The target was a response regulatory domain-containing protein from unclassified Acidobacteriota.

Target sequence: MEKQQPRFLAAVQDLLFVAKITAAAKRVGVAVEFVSEENRLLEKTEFSPSVVILDFNNSQFDPIALVRKLKAKPPQRQVQIIGYLSHVQQDLNREAHKAGCDLVLPRSVFSKNLDELLRQRSCHLPSSDSPGCLPDTVHDGRDQ

Starting minibinder: DNGDDDDDEEERYEFYQKLFLELRELDDPGVERFERIVDALMEIYDRLEEEGEDSEEIERRIQRMFAFALMRFLERVRRRRRRRQ

Structure prediction before any mutation:
């Protein structure tokens, strides 16, 4: 059936990572919205499936509490959370997993794999050799 | 860094916001060049963490290097735009 590209939301304020995510999003062909307030993030995840990128370091809010709030929502608000943190923070890593974060990565692993992370969670990746993995099949009504 | 970090952080934030807006106007090759700068800084960050340096010291060093590299990068972009006119 039809697959929809989820909303990409980033709870990230560190300029270096904002720049990295922006560059990767442009290269992959997805739109990423940067959200600086917890209430705005919770509101934006209510209406459609979302992928949330969460910086566990230097946050102005409590990222563990945010993960719990996002994962407490009913199943029809499917939220995937990709968090990153310093590789030396093993206790925080364990807490993030316990709170329900779907993927917890060291900063370097996140930054090195960012294109692939975005691409894997996008149904309409620009790298698809078949440009209409959805439109051509649906538009032509291919019965095969 | 002393006891005046709050004022310096606000000024750095405003500075980065202006530079970030200029970066949004980059074409695809410009974005790729910018990303290589970011990747290099992230590698330095990782090495400093592995060496056990203090997180505040690392962050301050990286921010200074980023600001410097970003300013040099944008100056080259502006020079190329001027030559094309």
């Amino acid at each position: 059936m039809e697959k929809q590209q989820p909303r990409f939301l980033a709870a990230v304020q560190d300029l270096l990572f904002v720049a990295k995510i922006t560059a990767a999003a442009k290269r992959v062909g997805v739109a990423v919205e940067f959200v600086s307030e917890e209430n705005r993030l919770l509101e934006k995840t209510e209406f459609s499936p979302s992928v949330v990128i969460l910086d566990f370091n230097n946050s102005q809010f409590d990222p563990i509490a945010l993960v719990r709030k996002l994962k407490a929502k009913p199943p029809q608000r499917q939220v995937q959370i990709i968090g990153y943190l310093s590789h030396v923070q093993q206790d925080l890593n364990r807490e993030a997993h316990k709170a329900g974060c779907d993927l917890v990565l060291p900063r370097s692993v996140f930054s090195k794999n960012l294109d692939e992370l975005l691409r894997q969670r996008s149904c309409h990746l620009p790298s698809s050799d078949s440009p209409g993995c959805l439109p051509d099949t649906v538009h032509d009504g291919r019965d095969q | 860094d002393n006891g005046d970090d709050d004022d310096d952080e606000e000024e750095r934030y405003e500075f980065y916001q202006k530079l970030f807006l200029e970066l949004r106007e980059l074409d695809d090759p410009g974005v790729e060049r910018f990303e290589r700068i970011v990747d290099a800084l992230m590698e330095i960050y990782d090495r400093l963490e592995e060496e056990g340096e203090d997180s505040e010291e690392i962050e301050r060093r990286i921010q200074r290097m980023f600001a410097f590299a970003l300013m040099r990068f944008l100056e080259r972009v502006r020079r190329r735009r001027r030559r094309r006119q």

All structures here were computed, and each verdict on binding came from a predicted score for the interface, not a measurement.

## Variant 1: positions 16, 45 and 66

Substituting Y to P at position 16, Y to H at position 45 and F to L at position 66 left the prediction about level with the starting binder, which served as the reference until a variant surpassed it. Y16, in helix 1, had rested on target L15, whereas proline touched target V18 and F34. In helix 2, H45 preserved the hydrogen bond to target R107, and in helix 3, L66 kept target L16 but lost L15. Gains and losses may have cancelled.

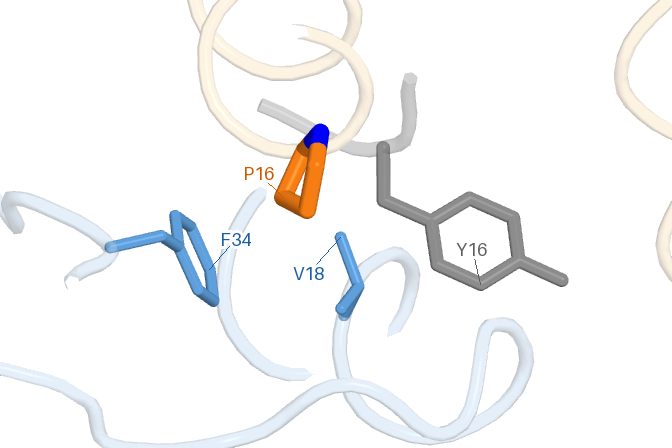
Y to P at position 16 near target V18 and F34, with the old binder laid onto the new pose; old side chains are gray, new ones orange and target residues blue. These views use one predicted model apiece and draw its polar contacts as dashes; the text counts only contacts that most of the models share.

## Variant 2: position 35

With E to T at position 35, the design ranked lower. E35, in helix 2, had formed salt bridges with target K20 and R27 and lain against A23. The variant could not be placed reliably, but short, neutral threonine could not replace those charge pairs, on which this particular design may have depended.

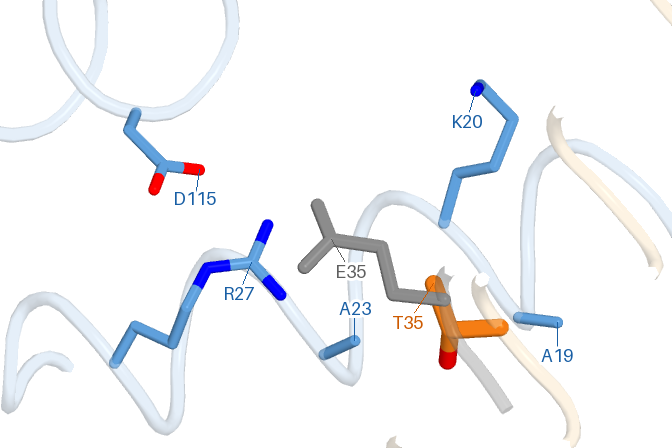
E to T at position 35, with target A19, K20, A23, R27 and D115.

## Variant 3: positions 32 and 45

E to D at position 32 and Y to Q at position 45 made no appreciable difference to the score. Neither acid at 32 held a steady target contact. Q45 only grazed target L16 and R107, so the tyrosine's hydrogen bond to R107 appeared dispensable.

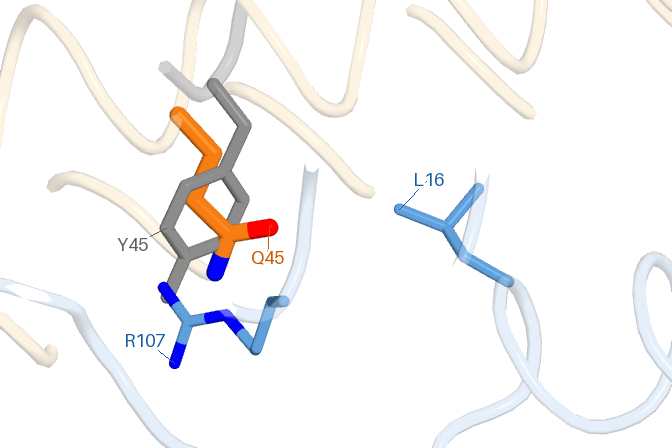
Y to Q at position 45, with target L16 and R107.

## Variant 4: position 49

The modelled interface deteriorated with E to T at position 49. E49, in helix 2, had hydrogen-bonded to S86 and H87 in a target loop. No dependable pose emerged for the variant. Threonine probably lacked the reach and charge that made glutamate a good partner there.

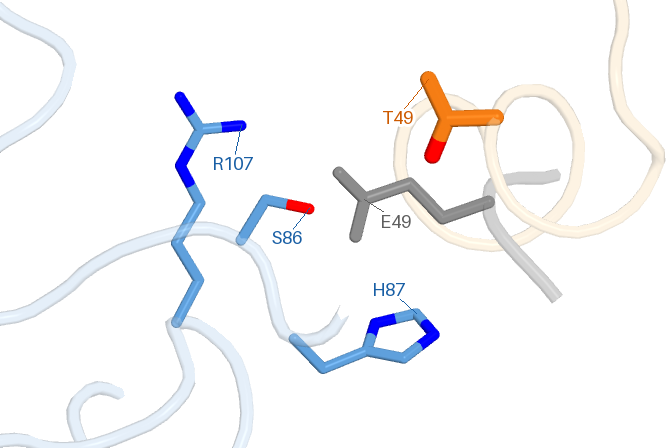
E to T at position 49, with target S86, H87 and R107.

## Variant 5: positions 35 and 50

A variant combining E to V at position 35 with E to R at position 50 came out behind in the prediction. It removed the acid paired with target K20 and R27 and reversed a charge that had just brushed target H87. Its placement was uncertain, and neither substitution could be blamed alone.

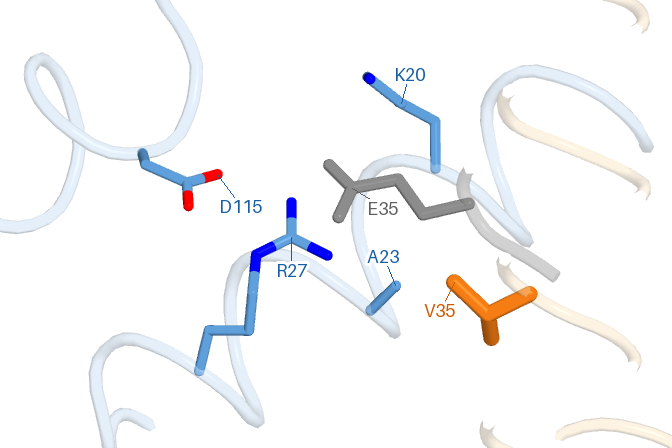
E to V at position 35, with target K20, A23, R27 and D115.

## Variant 6: positions 20, 42 and 45

F to I at position 20, M to L at position 42 and Y to R at position 45 gave a design far superior by the score. I20, in helix 1, kept target V18 and exchanged T22 for F34. L42, in helix 2, retained methionine's contacts with target L16, F17 and K20 but lost S111.

R45 gave up the hydrogen bond to target R107 and formed a salt bridge with target D14, although this left it near the like charge of R107. Binder E59 also ceased to lie close to D14. Better charge matching around D14 plausibly helped, but no substitution was tested alone. All three were carried into the new reference.

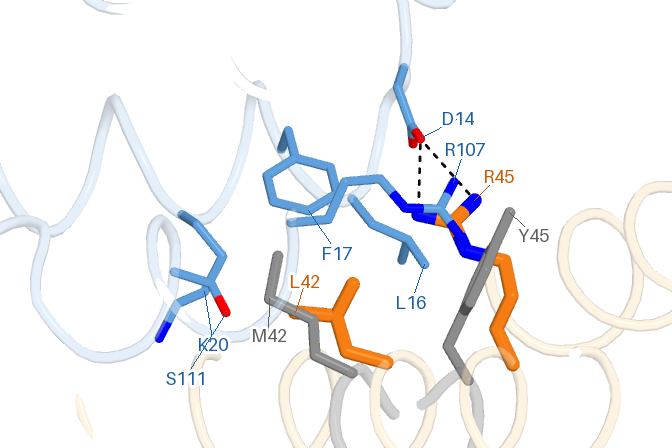
M to L at position 42 and Y to R at position 45, with target D14, L16, F17, K20, R107 and S111.

## Variant 7: positions 23, 26 and 41

The ranking hardly moved with L to W at position 23, L to E at position 26 and L to F at position 41. W23 kept target A19 and traded T22 for A23, while F41 stayed on target L16. In the binder's loop, E26 lost the backbone hydrogen bond to target K26. The pose shifted, apparently accommodating the larger rings without net benefit.

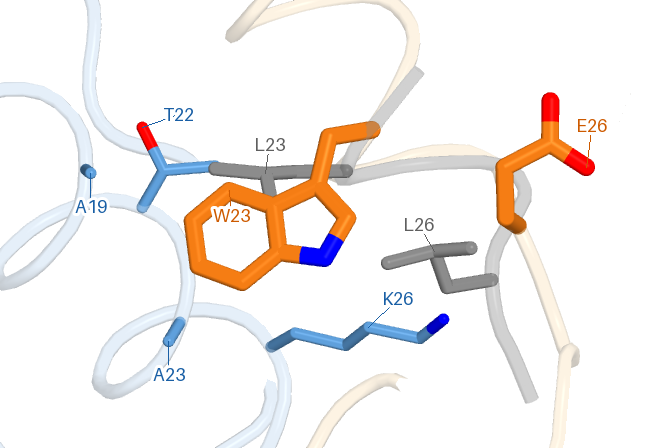
L to W at position 23 and L to E at position 26, with target A19, T22, A23 and K26.

## Variant 8: positions 41 and 42

L to H at position 41 together with L to R at position 42 ranked far lower. Both leucines had covered target L16, and L42 had also met F17 and K20. With no trustworthy pose, the cause could only be inferred: histidine offered a poorer nonpolar surface, and arginine brought positive charge toward target K20 and R107.

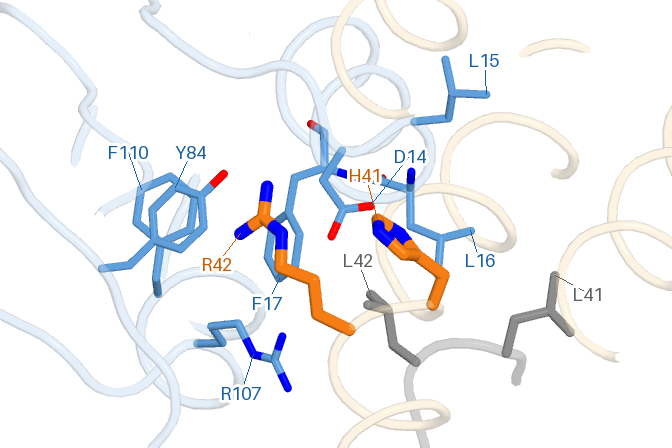
L to H at position 41 and L to R at position 42, laid onto the earlier pose, with target D14, L15, L16, F17, Y84, R107 and F110.

## Variant 9: positions 38, 49 and 50

After V to W at position 38, E to D at position 49 and E to I at position 50, the modelled interface deteriorated sharply, and no pose was convincing. V38, in helix 2, had fitted against target L16, A19 and K20, where tryptophan may have been too bulky. Shortening E49 could also have strained the salt bridge it now made with target R107. E50 had made only marginal contact with target H87.

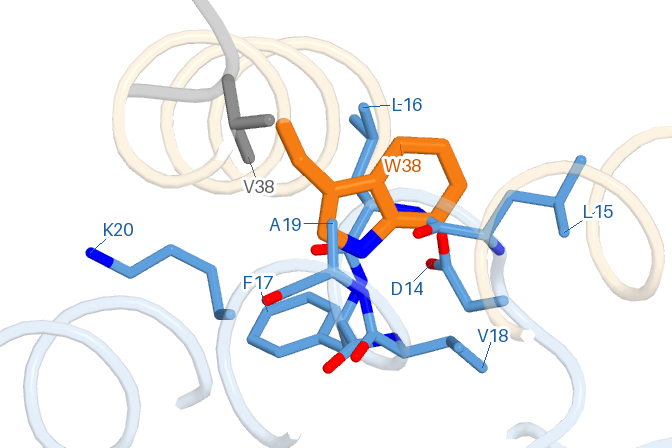
V to W at position 38, laid onto the earlier pose, with target D14, L15, L16, F17, V18, A19 and K20.

## Variant 10: positions 42 and 82

The design with L to D at position 42 and R to A at position 82 came out ahead in the prediction. D42 relinquished target L16 but stayed against F17 and K20, adding salt bridges to K20 and R107. The pose shifted, and binder Y13 gained a hydrogen bond to the backbone of target Q13 and packing against Q13 and L15.

Position 82, in helix 3, had no steady target contact before or after. An acid between two basic target residues was therefore the likelier explanation, though it was not isolated. Both substitutions entered the reference.

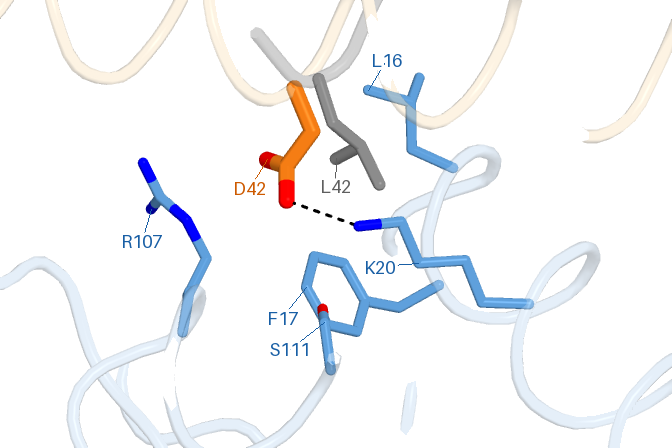
L to D at position 42, with target L16, F17, K20, R107 and S111.

## Variant 11: positions 20 and 24

I to V at position 20 and R to K at position 24 proved inferior by the score. I20 had spanned target L15, V18 and A19, but the smaller valine merely grazed T22. K24 lost arginine's contact with target T22 and scarcely reached K26. Binder Y13 also lost its contacts with target Q13 and L15, suggesting that helix 1 was less well seated.

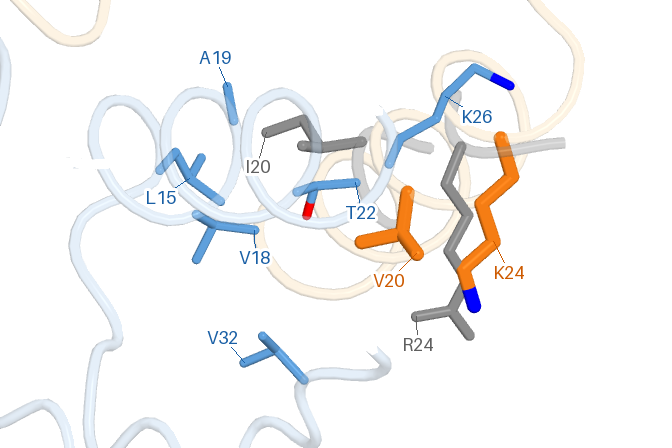
I to V at position 20 and R to K at position 24, with target L15, V18, A19, T22, K26 and V32.

## Variant 12: position 62

I to V at position 62 left the score essentially unchanged. Both side chains reached target L16 from helix 3, so this nonpolar contact seemed to tolerate one carbon fewer.

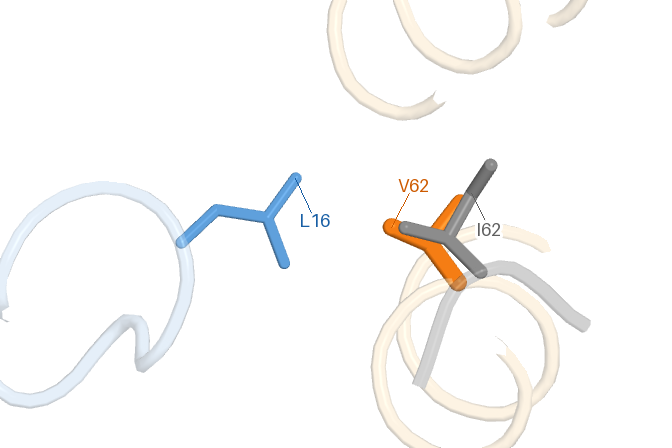
I to V at position 62, with target L16.

## Variant 13: positions 49 and 59

With E to Q at position 49 and E to R at position 59, the design fell far behind in the prediction. E49 had hydrogen-bonded to target S86, touched V88 and paired with R107. Glutamine, similar in size but neutral, held none of these contacts. R59 removed a like-charge approach to target D14 but found no steady partner. The loss of charge at 49 was the more plausible cause.

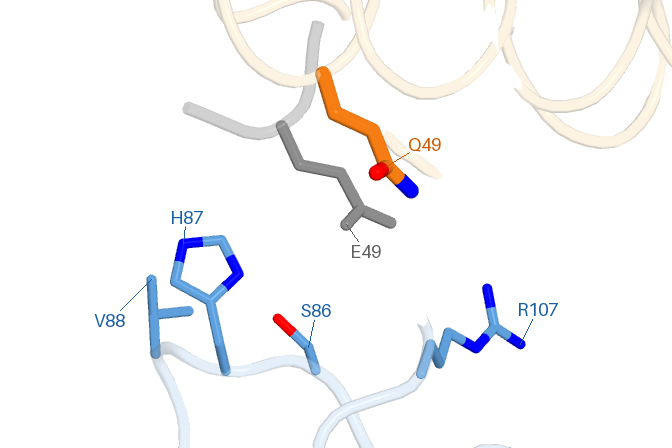
E to Q at position 49, with target S86, H87, V88 and R107.

## Variant 14: positions 17 and 21

Q to F at position 17 and L to S at position 21 ranked about even with the reference. Q17 had only skimmed target L15, whereas phenylalanine lay against L15, V18 and F34. S21 lost leucine's contact with target F34, so one helix 1 position may simply have taken over from another.

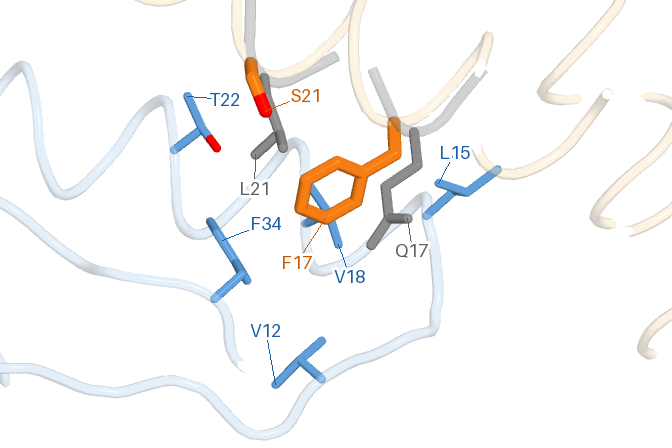
Q to F at position 17 and L to S at position 21, with target V12, L15, V18, T22 and F34.

## Variant 15: position 35

On its own, E to V at position 35 improved the modelled interface, and the variant became the reference. E35 had lain against target A23 and paired with R27, while valine made only slight contact with A23. The contacts did not explain the gain.

The same substitution had ranked lower in variant 5, alongside R50 and in an earlier design. Since then, D42 had come to pair with target K20, perhaps making the acid at 35 expendable.

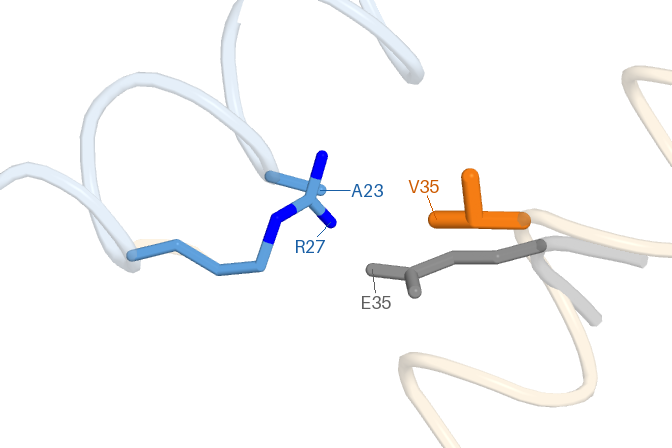
E to V at position 35, with target A23 and R27.

## Variant 16: positions 16, 31 and 63

Y to D at position 16, V to M at position 31 and Q to R at position 63 together ranked lower. D16 still touched target L15, but set a charge against a nonpolar side chain. M31 made fuller contact with target A23, while R63 lost glutamine's faint contacts with target D14, L15 and L16. Binder Y13 and Q17 both came away from L15, and Y13 lost its hydrogen bond, which may have outweighed the gain at 31.

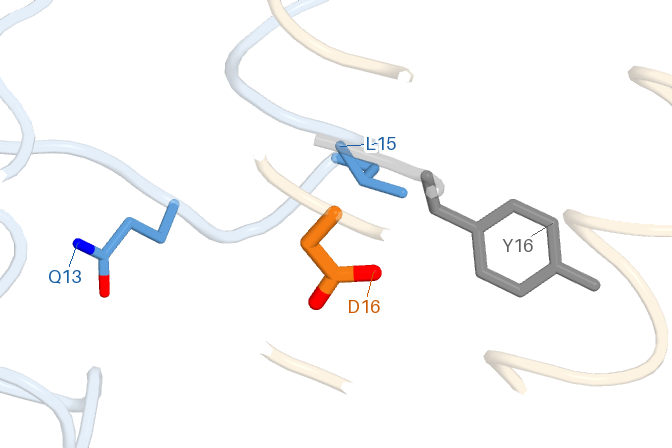
Y to D at position 16, with the old binder laid onto the new pose, near target Q13 and L15.

## Variant 17: position 46

The prediction was much the same after D to E at position 46. D46, in helix 2, had touched target H87 and formed a salt bridge with R107. The longer glutamate traded that bridge for a hydrogen bond to H87, apparently an even exchange.

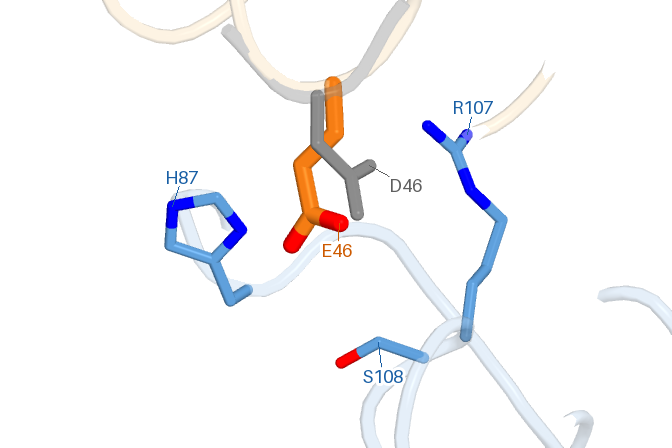
D to E at position 46, with target H87, R107 and S108.

## Variant 18: positions 38 and 49

V to I at position 38 with E to D at position 49 was far inferior by the score. I38 kept valine's contacts with target L16 and K20. D49 retained the salt bridge to target R107 but lost the hydrogen bond to S86, and binder Q17, L21 and R45 each lost a packing contact. Either the shorter acid or the extra bulk at 38 could have unsettled the fit.

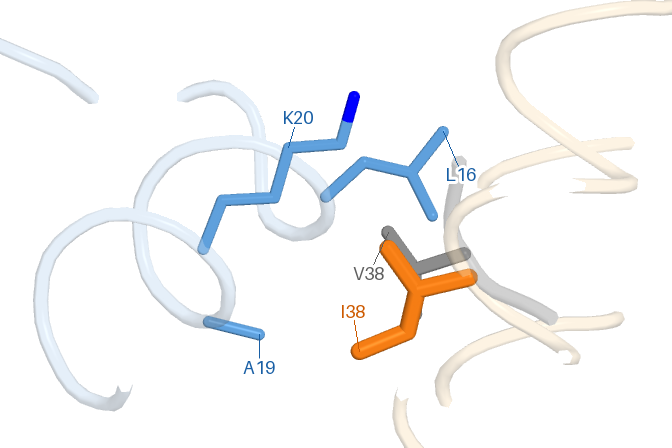
V to I at position 38, with target L16, A19 and K20.

## Variant 19: positions 20 and 49

I to K at position 20 and E to R at position 49 put the design far behind in the prediction, with no reliable pose. Lysine replaced a residue nestled against nonpolar target L15, V18 and A19. Arginine replaced the partner of target S86 and R107, probably turning attraction to R107 into repulsion.

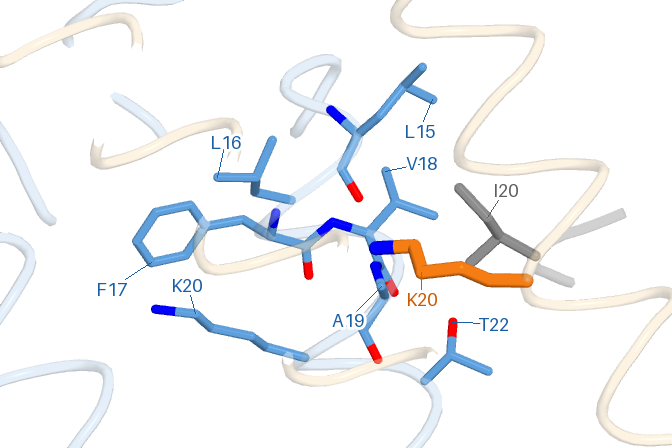
I to K at position 20, laid onto the earlier pose, with target L15, L16, F17, V18, A19, K20 and T22.

## The resulting design and the target's preferences

Variant 15 was the best overall, ranking far higher than the start, with a confidently predicted interface. It carried I20, V35, D42, R45 and A82.

Final sequence: DNGDDDDDEEERYEFYQKLILELRELDDPGVERFVRIVDALDEIRDRLEEEGEDSEEIERRIQRMFAFALMRFLERVRRRRARRQ

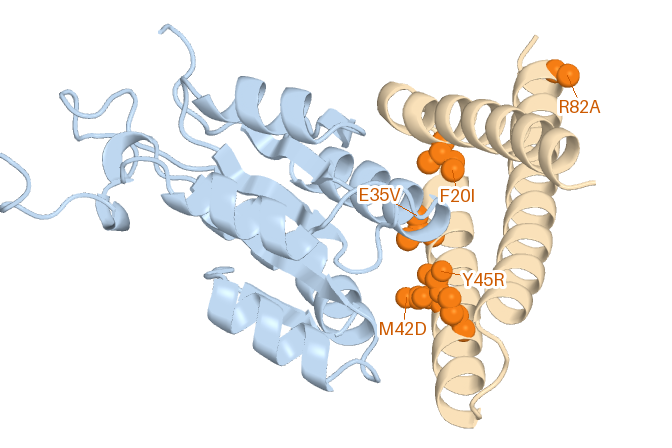
The final complex, with the target pale blue, the binder pale orange and side chains that differ from the start as orange spheres.

The predictions favored nonpolar cover for target L15, L16, V18 and A19, supplied by binder Y13, Y16, I20, V38, I62 and F66. Isoleucine at 20 and valine at 38 appeared well sized, whereas 62 tolerated a smaller residue.

They also favored complementary charges beside that patch: acids at binder positions 39 and 42 for target K20, acids at 42, 46 and 49 for target R107, and arginine at 45 for target D14. Glutamate at 49, which also reached target S86, was the most consistent preference, since every variant replacing it ranked lower, although only threonine was tested alone. At 35, valine was preferred in the later design, where binder E32 paired with target R27.

The changes to avoid, judged mostly from combined substitutions, were shortening, neutralizing or reversing E49, putting arginine at 42, enlarging V38, shrinking I20, and introducing charge at 16 or 20 against the target's nonpolar patch.